Target, the DUF5678 domain-containing protein from the TACK group: MAVTQDFNWITQRYPELQRKYPSRYIAVKNGKVVASGRDFGKVYDAAVRRVKKDFVTGYILSGEPFVLDTRLQHLHYTV

Starting antibody Fv, numbered sequentially along each chain: VH: QVQLQESGAGLVKPSETLSLTCGVAGGSISNHYWSWIRQPPGKGLEWIGEINNKGNTIYNPSLKSRVTISVDTSKSQFSLKLSSVTAADTAVYYCARGGGNKWLWDYFVYWGQGTLVTVSS VL: DIQMTQSPSILSASVGDRVTITCRASQSVLEPLAWYQQKPGKAPTLVIYDASKLQSGVPSRFSGTESGTEFTLTISSLQPDDFATYYCQQANAAPWTFGQGTKLEIK

Every structure and outcome described here is a model's prediction, and none has been measured.

## Candidate 1

What happens when heavy-chain I58S/D106A is combined with light-chain E31D/A94T?

Result: Predicted binding is greatly reduced, and the model cannot place the antibody reliably. In the starting design, which remains the parent, heavy-chain D106 forms a salt bridge with target R38, and light-chain E31 pairs with target R49 and R50. Heavy-chain I58 and light-chain A94 both rest against target P22. With all of these disturbed, no single change can be blamed.

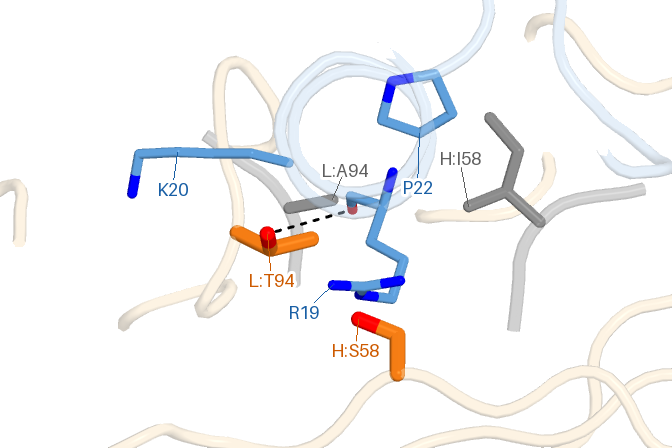
Light-chain A94T and heavy-chain I58S near target R19, K20 and P22, with old side chains gray, new ones orange and target residues blue. Dashes in these pictures mark polar contacts in a single prediction; the text follows the consensus of the predictions, so the two can differ.

## Candidate 2

How does heavy-chain Y33D, in CDR-H1, fare?

Result: Predicted binding is sharply reduced. The parent's tyrosine lies against target R38, whereas the variant has no dependable pose. Aspartate complements arginine in charge, but probably cannot replace the broad surface of the ring.

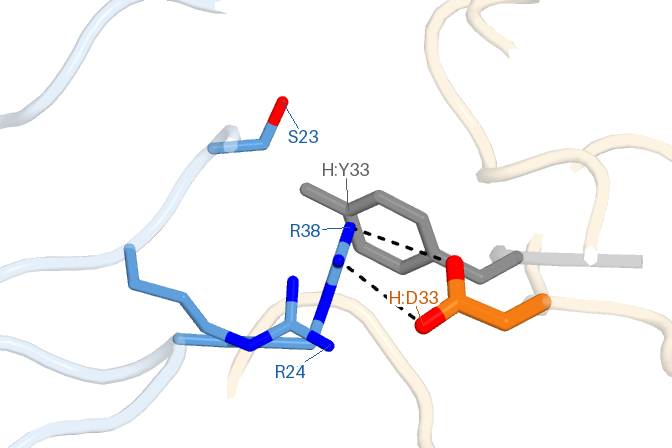
Heavy-chain Y33D near target S23, R24 and R38.

## Candidate 3

What does heavy-chain Y107N do in CDR-H3?

Result: It greatly reduces predicted binding and leaves the pose uncertain. The tyrosine only grazes target K42, so its contacts do not explain the loss. The ring may help support the loop.

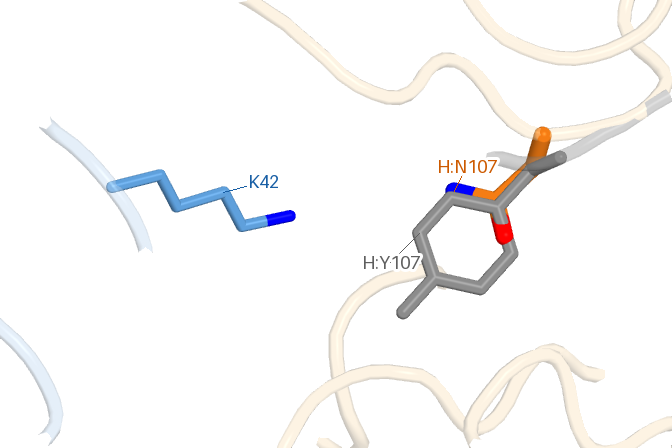
Heavy-chain Y107N, laid onto the parent's pose, beside target K42.

## Candidate 4

What follows from heavy-chain E50T/N56L with light-chain A91G/N92F?

Result: Predicted binding is much reduced, with no reliable complex. The changes remove the heavy-chain E50 charge that pairs with target R38 and the light-chain N92 amide that hydrogen-bonds to target S36. These are plausible causes, since heavy-chain N56 only brushes target S62 and light-chain A91 has no lasting contact.

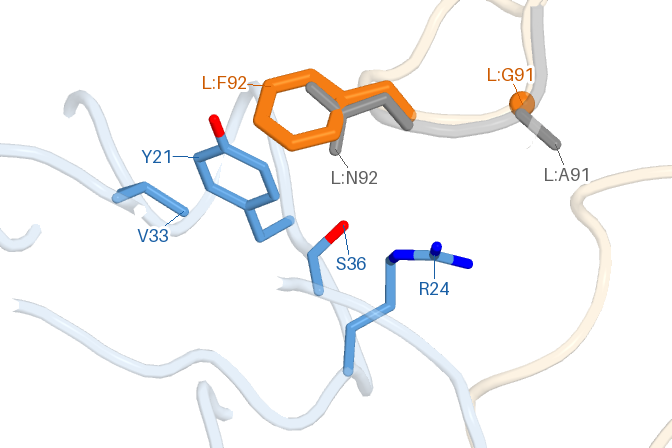
Light-chain A91G/N92F, laid onto the parent's pose, near target Y21, R24, V33 and S36.

## Candidate 5

What about light-chain N92L alone, in CDR-L3?

Result: Predicted binding is strongly reduced, and no clear pose emerges. The asparagine hydrogen-bonds to target S36 through both backbone and side chain. Leucine is similar in size but nonpolar, which suggests that the amide matters in this parent.

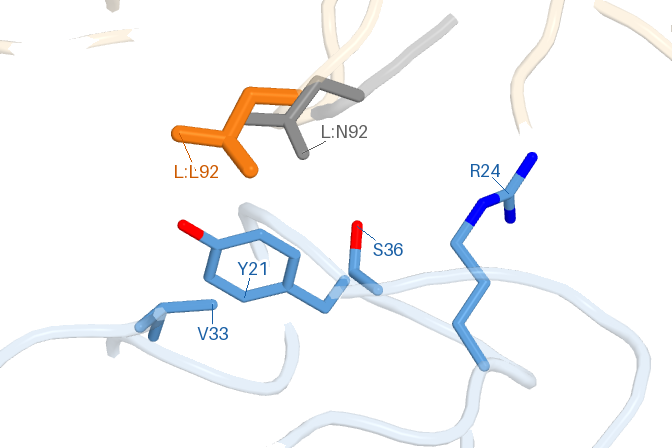
Light-chain N92L near target Y21, R24, V33 and S36.

## Candidate 6

How does the design respond to light-chain L30R/E31D/A91S/W96Y?

Result: Its predicted binding is greatly reduced, and its placement is unresolved. In the parent, light-chain L30 sits against target V34, A35 and R50, and light-chain W96 against target R24. The new arginine may be repelled by target R50, while the shorter light-chain D31 may fall short of target R49 and R50. Neither effect is isolated.

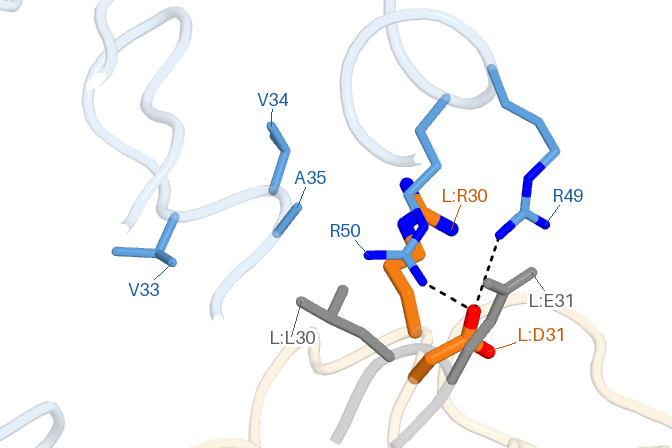
Light-chain L30R/E31D near target V34, A35, R49 and R50.

## Candidate 7

What is the effect of heavy-chain D106I, in CDR-H3?

Result: Predicted binding is severely reduced. The aspartate lies against target R38 and pairs with its charge, but with isoleucine the model finds no convincing pose. A branched hydrocarbon probably suits this basic patch poorly.

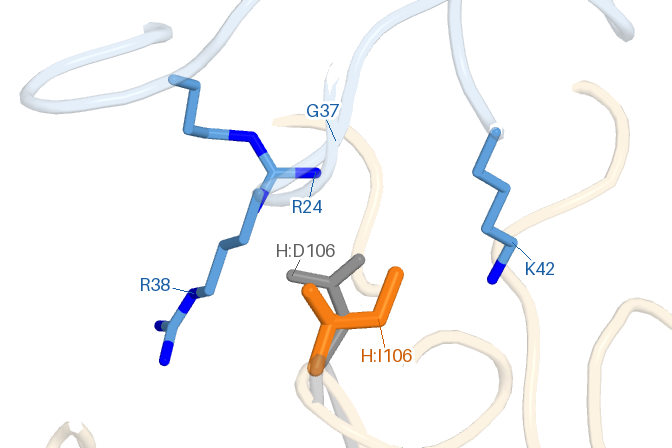
Heavy-chain D106I, laid onto the parent's pose, near target R24, G37, R38 and K42.

## Candidate 8

And a polar residue at the same position, heavy-chain D106Q?

Result: Again predicted binding is greatly reduced, without a reliable pose. Glutamine can form hydrogen bonds, but it is longer than aspartate and cannot form the salt bridge to target R38. Polarity alone appears insufficient.

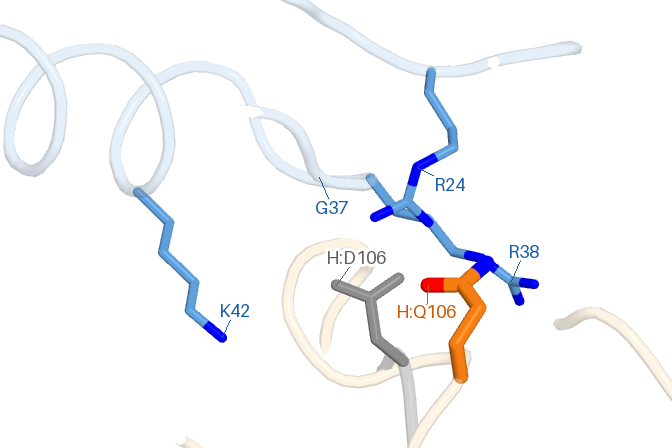
Heavy-chain D106Q, laid onto the parent's pose, near target R24, G37, R38 and K42.

## Candidate 9

What comes of heavy-chain E50N with light-chain E31Q/D50N/A94V?

Result: Predicted binding is sharply reduced, and the complex is poorly defined. Amides replace the acids that pair with target R38 (heavy-chain E50), R49 and R50 (light-chain E31), and K42 (light-chain D50). Lost charge is a likely cause, though the bulkier valine beside target P22 could contribute.

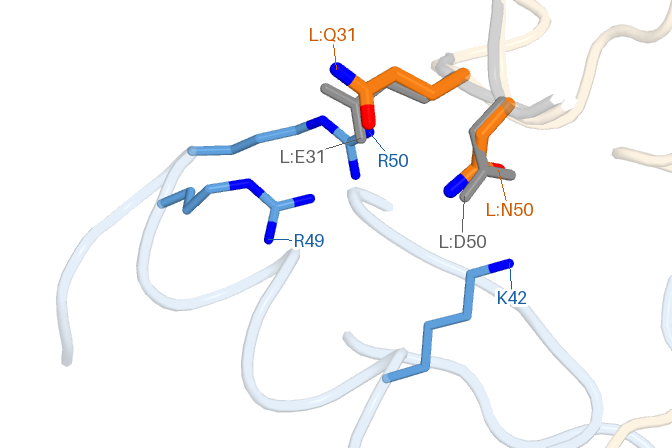
Light-chain E31Q/D50N, laid onto the parent's pose, near target K42, R49 and R50.

## Candidate 10

How does exchanging aromatic rings in CDR-H3, heavy-chain W105Y, turn out?

Result: Predicted binding is much reduced. Tryptophan rests on target R38 and D39, while the tyrosine variant cannot be placed with confidence. Simply keeping a ring here does not seem to be enough.

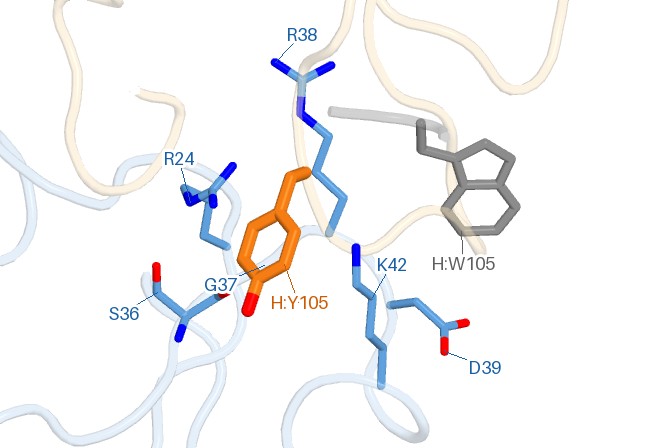
Heavy-chain W105Y, laid onto the parent's pose, near target G37, R38, D39 and K42.

## Candidate 11

What happens with heavy-chain D106G?

Result: Predicted binding is greatly reduced, with no trustworthy pose. Glycine offers target R38 no side chain and may loosen the loop. Since isoleucine and glutamine also fare badly, the missing carboxylate is the simplest shared explanation.

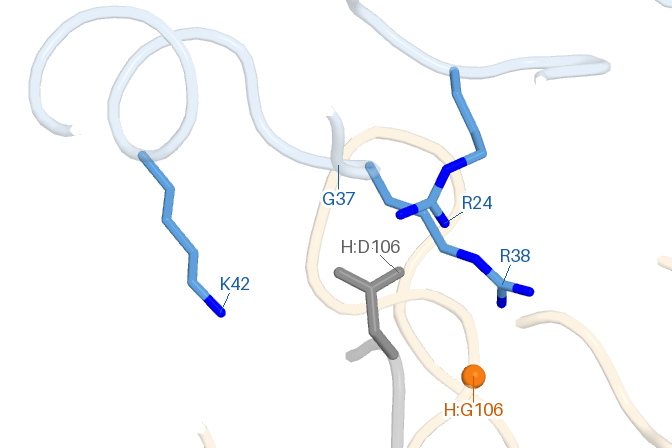
Heavy-chain D106G, laid onto the parent's pose, near target R24, G37, R38 and K42.

## Candidate 12

What does heavy-chain W105D do?

Result: Predicted binding is improved, and this candidate replaces the starting design as the parent. The ring's packing against target R38 and D39 gives way to a hydrogen bond from the new residue's backbone to target R38. Neighbouring heavy-chain D106 gains a salt bridge with target K42. A small acid may let the loop settle against this basic surface in a way neither tryptophan nor tyrosine allows.

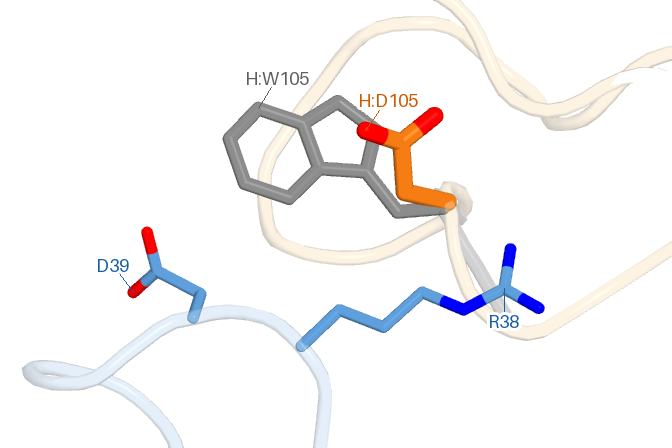
Heavy-chain W105D beside target R38 and D39.

## Candidate 13

How does heavy-chain I58N, in CDR-H2, compare with this parent?

Result: It improves predicted binding and is carried forward. Asparagine keeps the contact with target P22 and adds a hydrogen bond to target S23, which isoleucine's side chain cannot make. Heavy-chain Y33 now touches and hydrogen-bonds to that serine too, and heavy-chain K102 reaches target G41.

The gains seem to outweigh the losses: heavy-chain D105's backbone bond to target R38, a salt bridge from heavy-chain D106 to target R24, and light-chain L30's contact with target A35.

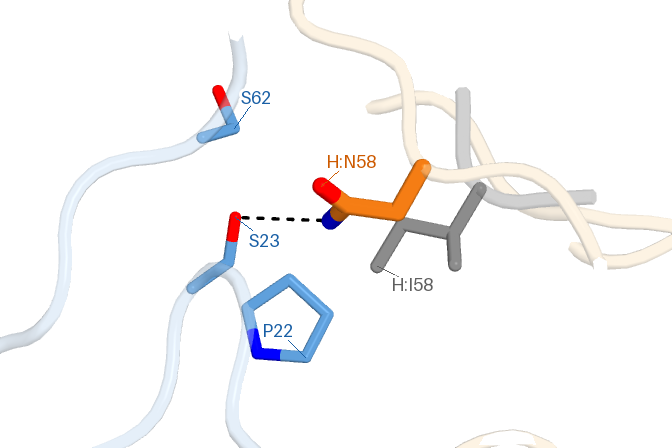
Heavy-chain I58N near target P22, S23 and S62.

## Candidate 14

What follows from heavy-chain W103E with light-chain E31N/P32Y/A93E?

Result: Predicted binding is improved, and all four changes enter the parent. In CDR-L1, light-chain P32 has no lasting contact, whereas tyrosine lies against target S36 and hydrogen-bonds to its backbone and to target R50. Light-chain N31 hydrogen-bonds to target R50, replacing the glutamate's salt bridges with target R49 and R50. Light-chain E93 keeps alanine's contact with target Y21 and adds target K20. Heavy-chain E103 retains the backbone bond to target K42.

Elsewhere, heavy-chain D106 loses its salt bridge with target K42, and light-chain N92 its backbone bond to target S36. The tyrosine's reach and hydroxyl may help, but the credit belongs to the set.

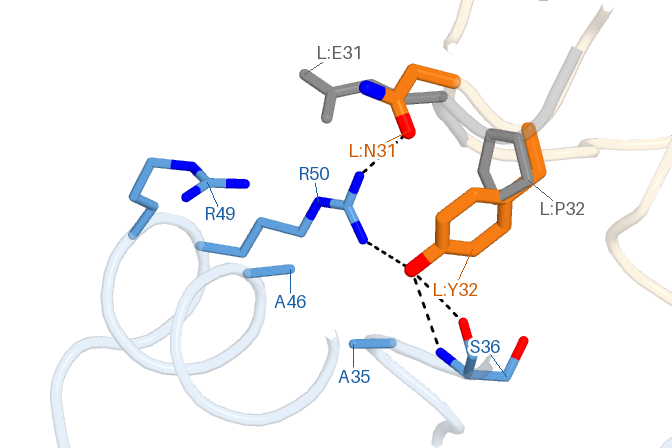
Light-chain E31N/P32Y near target S36, A46, R49 and R50.

## Candidate 15

What comes of heavy-chain K102S with light-chain Y32N/A94F/W96Y?

Result: Predicted binding is reduced, so the parent stays. Heavy-chain S102 still touches target D39, but lacks lysine's salt bridge with target D45 and its packing against target G41 and K42. Light-chain N32 hydrogen-bonds to target S36 without reaching target R50. Light-chain Y96 only skims target R24, where tryptophan packs, although light-chain F94 now meets that arginine.

Heavy-chain D106 regains its salt bridge with target K42, and the backbones of light-chain A91 and N92 bond to target R24 and S36, respectively. These gains apparently cannot offset the smaller side chains, though no change is tested alone.

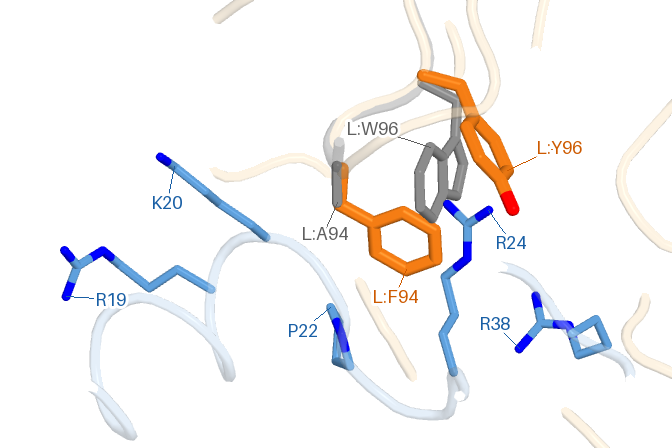
Light-chain A94F/W96Y near target K20, P22, R24 and R38.

## Candidate 16

What is the effect of a shorter acid in CDR-H3, heavy-chain E103D?

Result: Predicted binding is essentially unchanged, and the parent is kept. Both residues hydrogen-bond to target K42 through their backbone, as tryptophan does, which probably explains why length matters little.

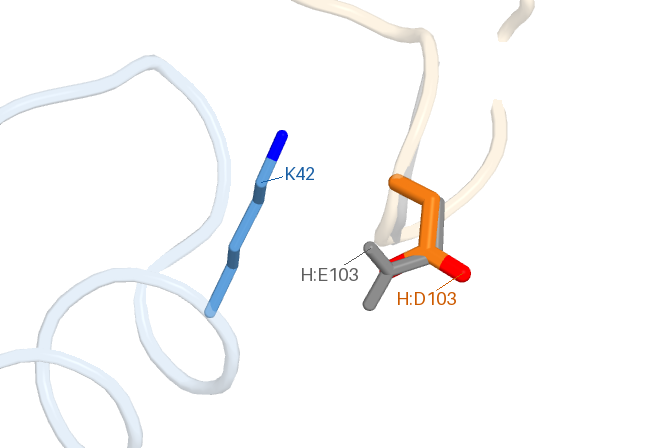
Heavy-chain E103D beside target K42.

## What this target wants

Candidate 14 is the best overall, with predicted binding greatly improved over the start. It carries heavy-chain I58N/W103E/W105D and light-chain E31N/P32Y/A93E.

Its sequence: VH: QVQLQESGAGLVKPSETLSLTCGVAGGSISNHYWSWIRQPPGKGLEWIGEINNKGNTNYNPSLKSRVTISVDTSKSQFSLKLSSVTAADTAVYYCARGGGNKELDDYFVYWGQGTLVTVSS VL: DIQMTQSPSILSASVGDRVTITCRASQSVLNYLAWYQQKPGKAPTLVIYDASKLQSGVPSRFSGTESGTEFTLTISSLQPDDFATYYCQQANEAPWTFGQGTKLEIK

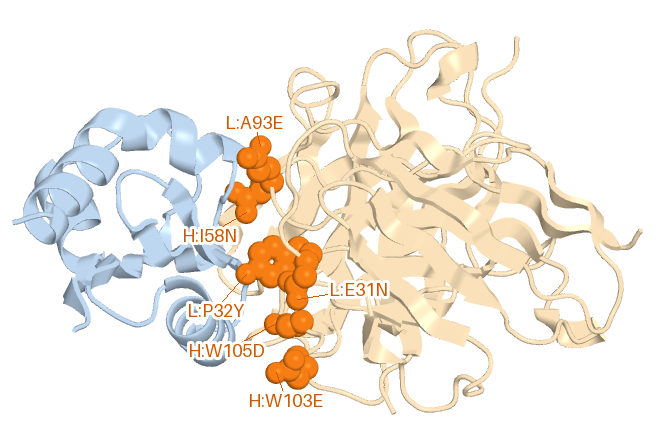
The whole final complex, with the target pale blue, the binder pale orange and side chains that differ from the start as orange spheres.

The predictions favor acids facing the target's basic residues. Heavy-chain E50 pairs with target R24 and R38, and light-chain D50 with target K42. Aspartate is preferred at heavy-chain 105, against target R38, and at heavy-chain 106, which ends up hydrogen-bonded to that arginine's backbone. Heavy-chain K102 supplies the opposite charge for target D45.

They also favor side chains that both pack and hydrogen-bond: heavy-chain Y33 and N58 around target S23, and light-chain Y32 at target S36 and R50, with light-chain L30 and N31 also meeting that arginine. Light-chain E93, A94 and W96 cover target K20, Y21, P22 and R24. Heavy-chain 103 works through its backbone and accepts either acid.

On the starting design, the predictions disfavor replacing heavy-chain D106 with a neutral residue, swapping heavy-chain Y33 or Y107 for a small polar one, and placing tyrosine at heavy-chain 105 or leucine at light-chain 92. Where a charge goes matters: beside the same target R38, aspartate improves predicted binding at heavy-chain 105 and sharply reduces it at heavy-chain 33.